Side-chain preferences of a minibinder against a bacterial NlpC/P60 family protein

Target, an NlpC/P60 family protein or one domain of it: MKWDDLLTVPYKANGRDMSGMDCYGLVLECCRRNGTPLRDVRYEGTEISADTLSFYTRAVNVRPIESAEAGAIIECEYEGNLHIGFLVDTKTVLHMTYECMRVSPLLAFRHVQFYEVIKK

Starting minibinder, 76 residues: MEEELRELKEWREELKRNIKLTKQDLKEKEAEEKKEGDPSPVLKRAIIDSKEILFKLKKDLKKTKEKIKEVEKAMQ

The site centred on a target strand running from C100 to P105, flanked by W3, D4 and L7 and by L107, A108 and R110. The binder's second helix supplied most of the starting interface. Its V42, R45, A46 and D49 gathered around target V103, its D49 and E52 formed salt bridges with target R102, and its I53 covered target P105. From the first helix, binder W11 and E14 met target R110. All structures and binding outcomes described here are computational predictions, and none was measured.

Each mutant was made from the best binder so far, termed the baseline, and compared with it. The first combined P41D and R45P and was predicted to destabilize the complex severely. In the second helix, P41 had rested against target D4, while R45 lay over target L7 and V103 and hydrogen-bonded to the backbone of M101. The mutant could not be placed reliably. Proline within a helix removes a backbone hydrogen bond, making R45P the likelier cause, although the pair did not isolate it.

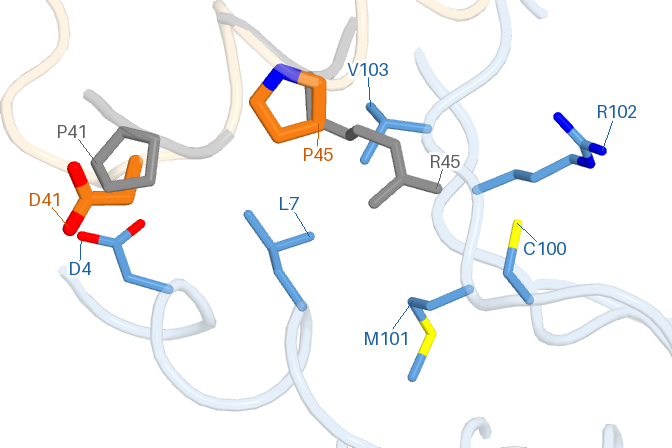
P41D and R45P laid onto the baseline pose near target D4, L7, M101 and V103, with old side chains gray, new ones orange and target residues blue. Each close-up shows one of several predicted models, with close polar atoms joined by dashes; a bond that most other predictions lack is treated as absent in the text.

K56Y was expected to reduce affinity. The lysine, further along the second helix, had formed a salt bridge with target E79. Tyrosine lacks the charge for that pairing, which may have mattered in this baseline, but no dependable model of the mutant complex emerged.

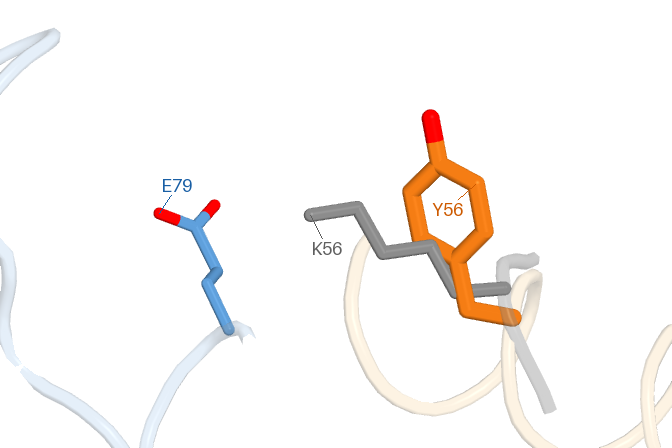
K56Y beside target E79.

The loop edit S40A left predicted binding essentially unchanged. Serine and alanine both only grazed target D4, suggesting that the hydroxyl contributed little. The edit was not retained.

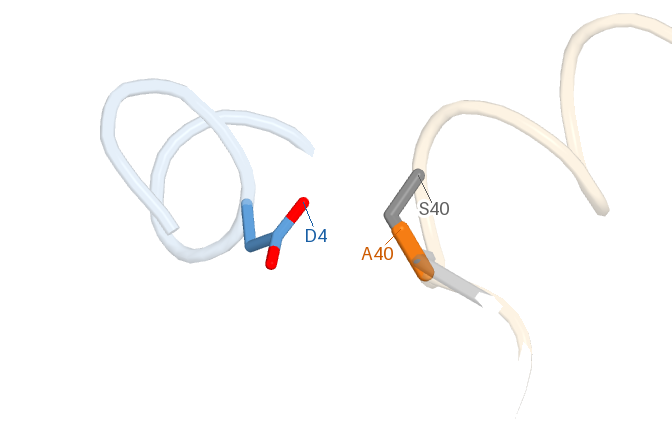
S40A beside target D4.

Binding was predicted to weaken sharply with S50D. The serine sat on the second helix, just within reach of target P105, and the position of the aspartate remained uncertain. A charged group would plausibly be costly here, since it would have to shed water beside a nonpolar ring.

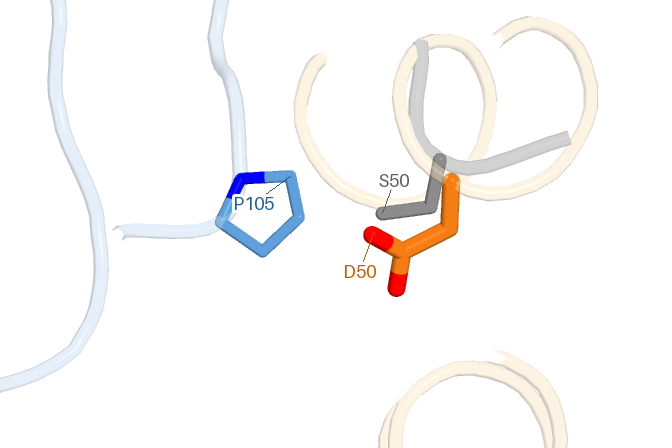
S50D superimposed on the baseline pose at target P105.

The L21I mutant was predicted to destabilize the complex. L21, in the first helix, had made only marginal contact with target L107, and the mutant gave no trustworthy arrangement to compare. Isoleucine branches closer to the backbone than leucine and may have suited the helix or its packing less well.

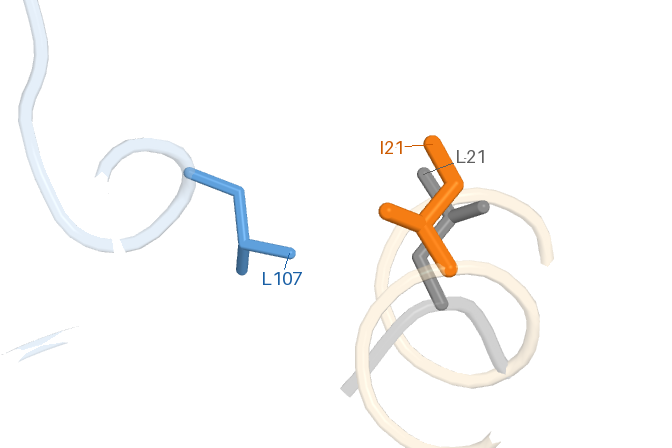
L21I beside target L107.

Together, E14R and D49R were expected to reduce affinity greatly. Binder E14 had paired with target R110, while binder D49 had paired with target R102 and hydrogen-bonded to the backbone of V103. No reliable binding mode was found. Both edits brought positive charge toward a target arginine, so repulsion was a reasonable explanation, perhaps with crowding at position 49, but their shares could not be separated.

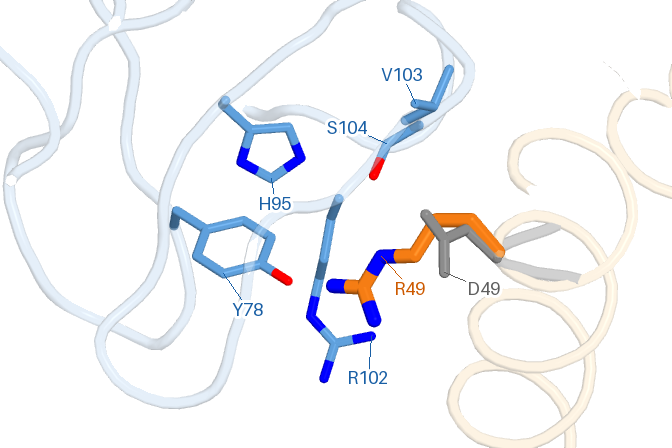
D49R laid onto the baseline pose among target Y78, H95, R102, V103 and S104.

A mutant carrying V42H and A46L was predicted to weaken binding markedly. Both original residues had leaned on target V103 from the second helix, with V42 also reaching target W3. The new contacts could not be assigned with confidence. Histidine may have been too polar for this hydrophobic patch, or leucine too large for the alanine's space.

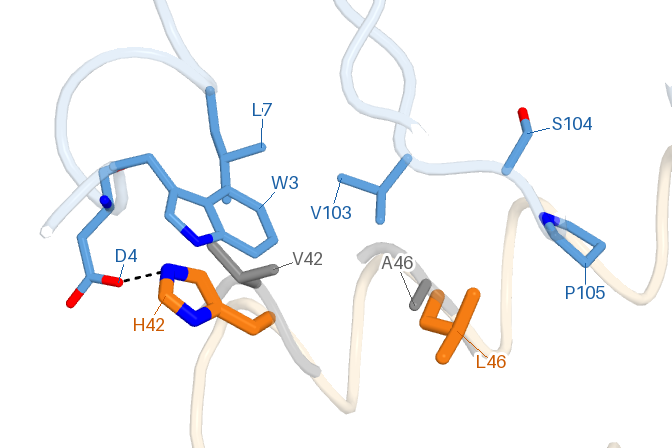
V42H and A46L near target W3, L7, V103 and P105.

For K29Q, the prediction was a strongly destabilized complex. This first-helix lysine had scarcely reached target T92, and the mutant had no well-defined placement. So slight a contact did not explain so large a loss. The starting design remained the baseline.

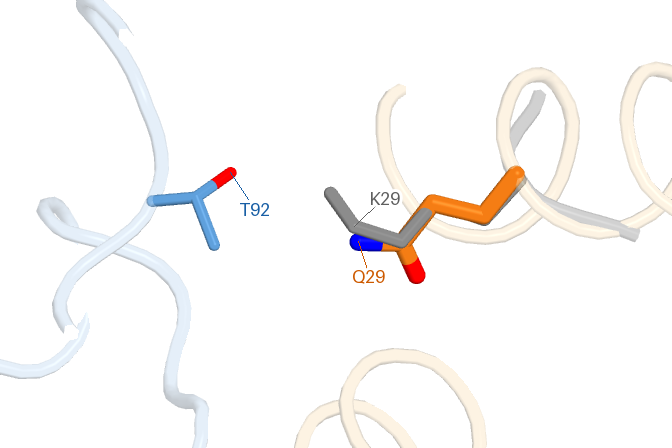
K29Q beside target T92.

V42L was predicted to strengthen binding. Where valine had contacted target W3 and V103, leucine lay against V88 and V103. The longer side chain probably filled this patch more fully while keeping it nonpolar. This mutant became the baseline.

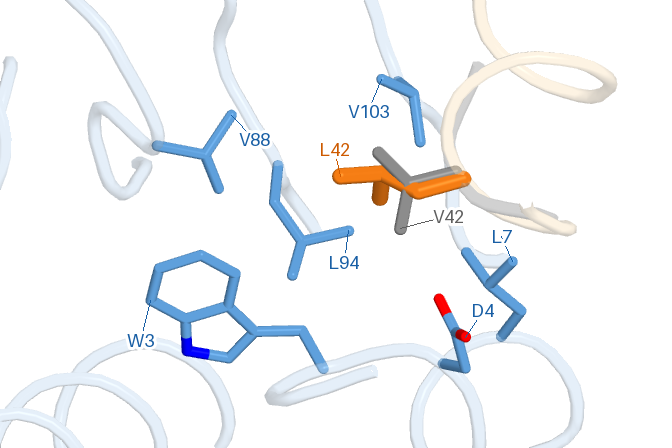
V42L among target W3, L7, V88, L94 and V103.

Adding I53V and L57M was expected to enhance affinity. In the second helix, valine preserved the isoleucine's contacts with target P105 and A108, while methionine reached target L107 from a position that had lacked a consistent partner. Binder L21 also settled against target L107, and binder L42 gained a backbone hydrogen bond to target D4. Salt bridges from binder E14 and E28 to target R110 and K91, respectively, were lost. Better nonpolar packing may have outweighed those losses, although neither edit could be credited alone. Both were carried forward.

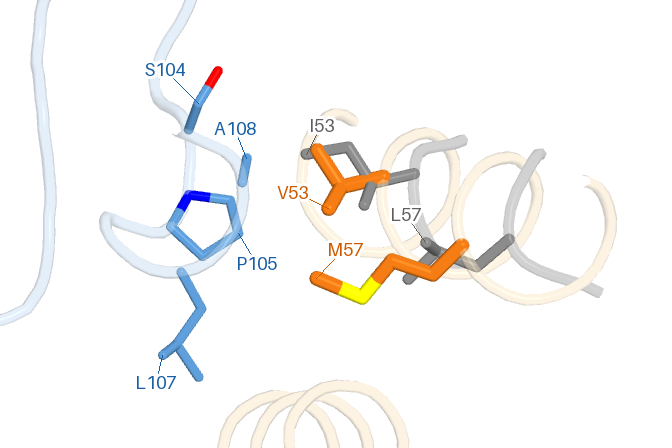
I53V and L57M near target S104, P105, L107 and A108.

The combination of M1G and D25E was predicted to stabilize the complex. The binder's first residue had no persistent target contact in either form. In the first helix, D25 had brushed target K91, and the longer glutamate also skimmed P105 and L107. These light contacts did not clearly account for the gain or assign it to either edit. Both entered the baseline.

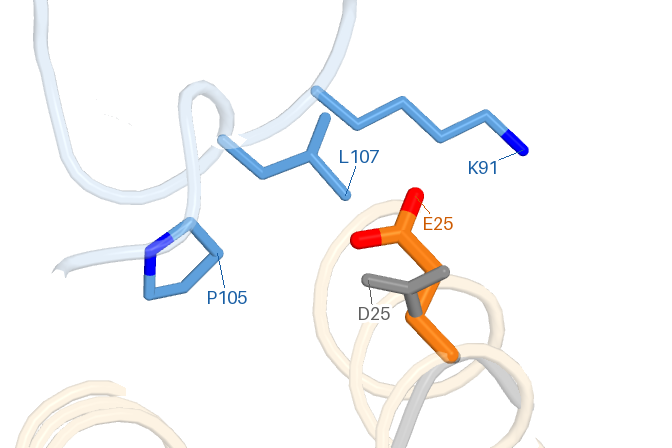
D25E near target K91, P105 and L107.

Expected affinity held steady with S50A, which was not adopted. Alanine sat more firmly against target P105 than serine had. Set beside S50D, this suggested that the position accepted a small, uncharged residue with or without a hydroxyl.

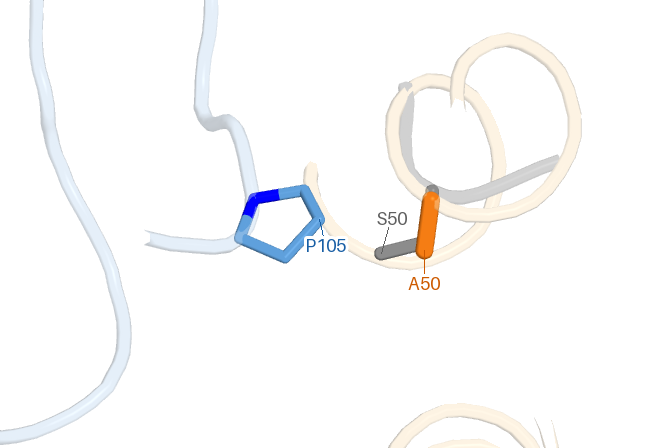
S50A beside target P105.

T22V made no appreciable difference to predicted binding and was set aside. Valine turned the first-helix threonine's glancing contacts with target P105 and L107 into closer packing, but binder M57 lost its hold on L107. One hydrophobic contact appeared to have been traded for another.

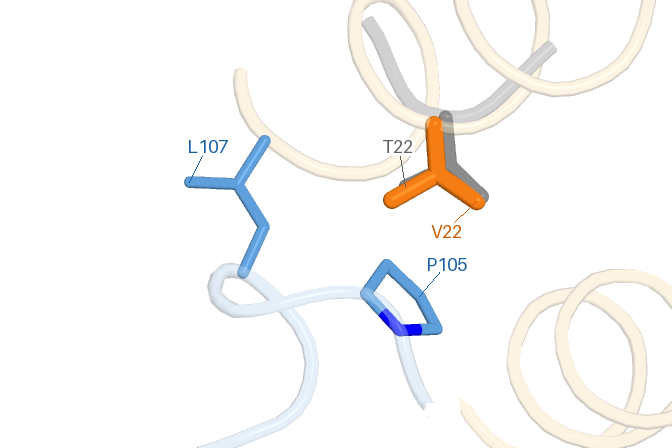
T22V near target P105 and L107.

Pairing N18L with S50K was predicted to weaken binding drastically. N18, in the first helix, had lightly touched target L107, as S50 had target P105, and the mutant found no convincing fit. A long, charged lysine would conflict with the apparent preference for small neutral residues at position 50, although N18L may also have contributed.

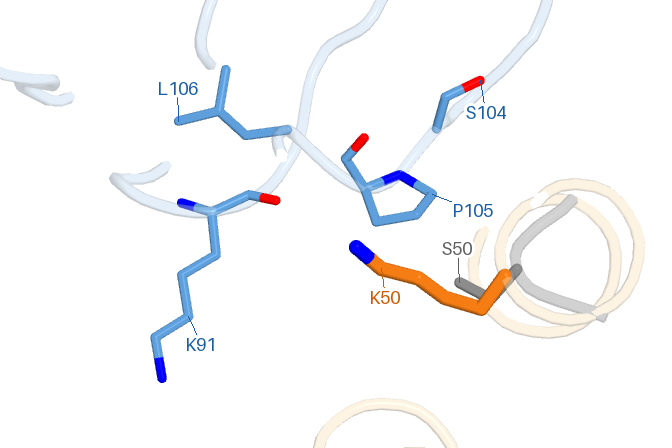
S50K superimposed on the baseline pose near target K91, S104, P105 and L106.

A large reduction in affinity was expected from W11R with D49F. Binder W11 had lain against target R110, and binder D49 had engaged both target R102 and the backbone of V103. The mutant's geometry was unresolved. Phenylalanine is bulkier than aspartate and can form neither its salt bridge nor its hydrogen bond, while the new arginine introduced a possible charge conflict.

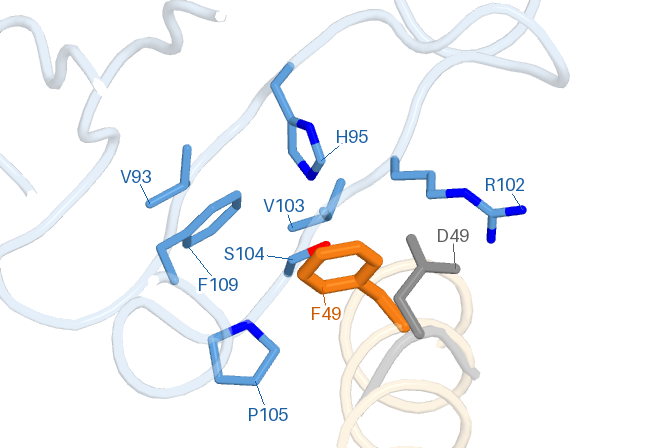
D49F laid onto the baseline pose among target H95, R102, V103, S104 and F109.

When W11R was instead combined with the reversion E25D, the predicted stability of the complex was about the same, and the baseline was kept. Binder R11 still lay along target R110 despite their like charges, and binder D25 formed a salt bridge with target K91. The two effects may have offset each other. Even so, the result pointed to D49F as the main liability in the preceding mutant.

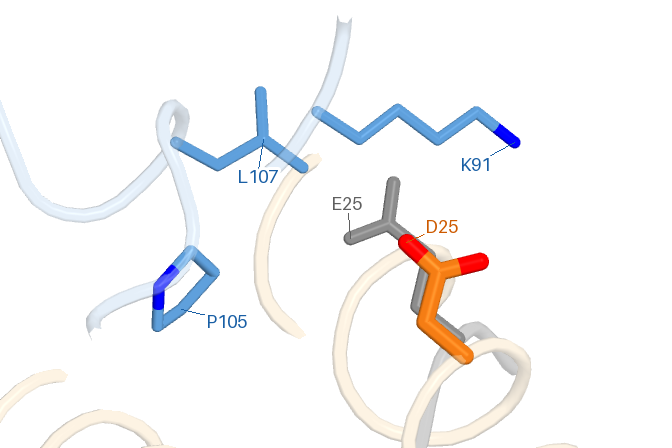
E25D near target K91, P105 and L107.

The mutant bearing T22L and R45I was predicted neither to strengthen nor to weaken binding, and was not taken forward. L22 rested on target P105, which threonine had only grazed. I45 kept the arginine's contacts with target L7 and V103 without placing a positive charge near R102. Elsewhere, binder K29 gained a hydrogen bond to target T92 and binder S50 closed on target P105, while binder D49 lost its salt bridge to target R102. Position 45 therefore seemed to need nonpolar packing and an intact helix more than a charge.

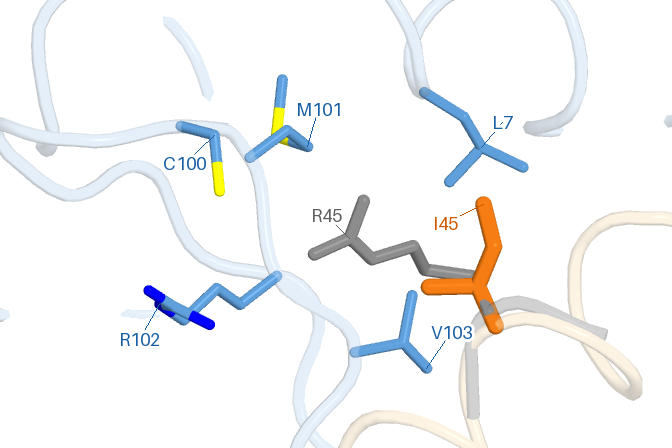
R45I near target L7 and the strand from C100 to V103.

W11Q was neutral for expected affinity and left the baseline in place. Glutamine made only faint contact with target R110, where tryptophan had packed, while hydrogen bonds appeared from binder K29 to target T92 and from binder R45 to the backbone of target M101. The aromatic ring appeared dispensable, or at least readily compensated for.

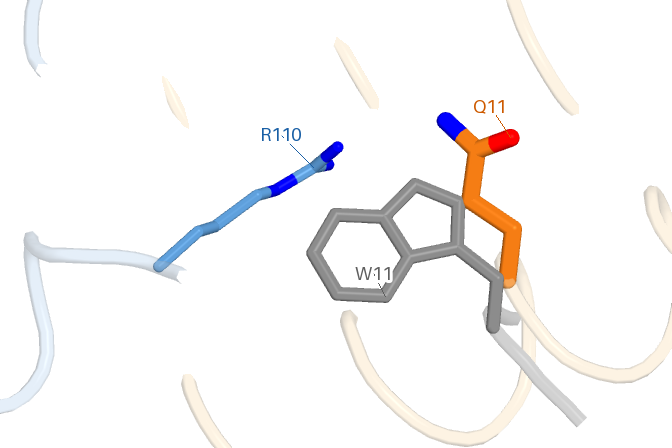
W11Q beside target R110.

With P41D and A46G, predicted binding stayed level, and neither edit was kept. Binder D41 remained against target D4 and added a backbone hydrogen bond to it, despite their shared negative charge. Glycine gave up most of the alanine's contact with target V103. Binder R45 gained a hydrogen bond to the backbone of target M101 and no longer sat close to target R102, which lost its salt bridge with binder D49. Tolerance of P41D here supported the inference that R45P had harmed the first mutant.

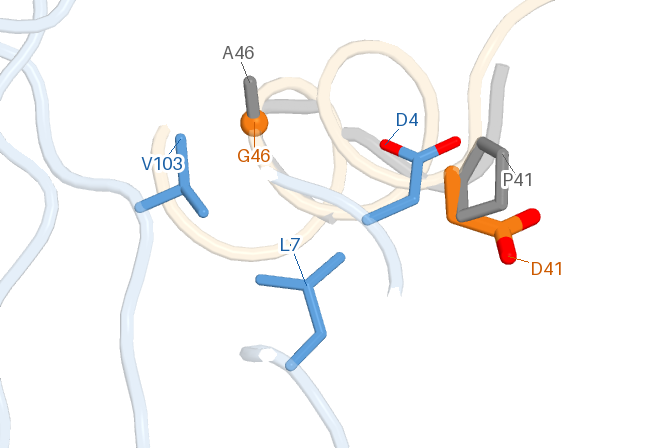
P41D and A46G near target D4, L7 and V103.

The best design overall carried M1G, D25E, V42L, I53V and L57M, and was predicted to bind far more strongly than the starting design, with a confidently modelled interface.

Its sequence was: GEEELRELKEWREELKRNIKLTKQELKEKEAEEKKEGDPSPLLKRAIIDSKEVLFKMKKDLKKTKEKIKEVEKAMQ

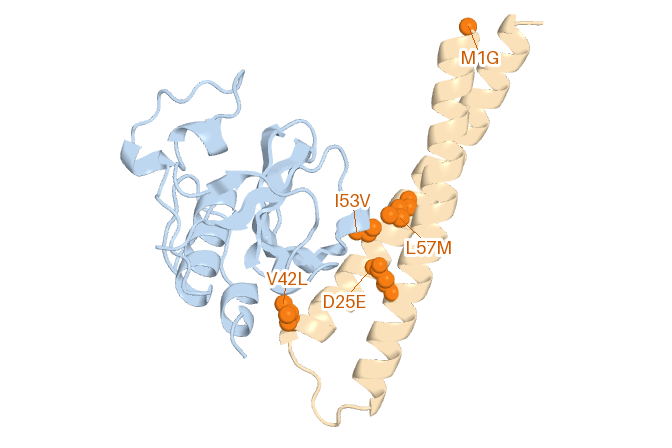
The final complex, with the target pale blue, the binder pale orange and the side chains that differ from the start shown as orange spheres.

Taken together, the predictions favored a helix presenting nonpolar surface along the target strand. Leucine at binder position 42, which met target W3 and V103 in the final model, was the only improvement traced to a single edit. Beside it, position 45 accepted arginine or isoleucine over target L7 and V103, and position 46 accepted alanine or glycine. Further along, binder V53 and M57 were favored as a pair, covering target P105, A108 and L107 with support from binder L21. The polar core placed binder D49 and E52 opposite target R102. Aspartate was best retained at position 49, perhaps for its size and its hydrogen bond to the target backbone, since its salt bridge could lapse without net cost. Position 50 favored serine or alanine, whereas positions 11 and 22 were more permissive.

The predictions argued against charge at binder position 50 and against L21I, K29Q and K56Y. On the less direct evidence of paired edits, they also disfavored proline at 45, arginine or phenylalanine at 49, and histidine at 42 together with leucine at 46.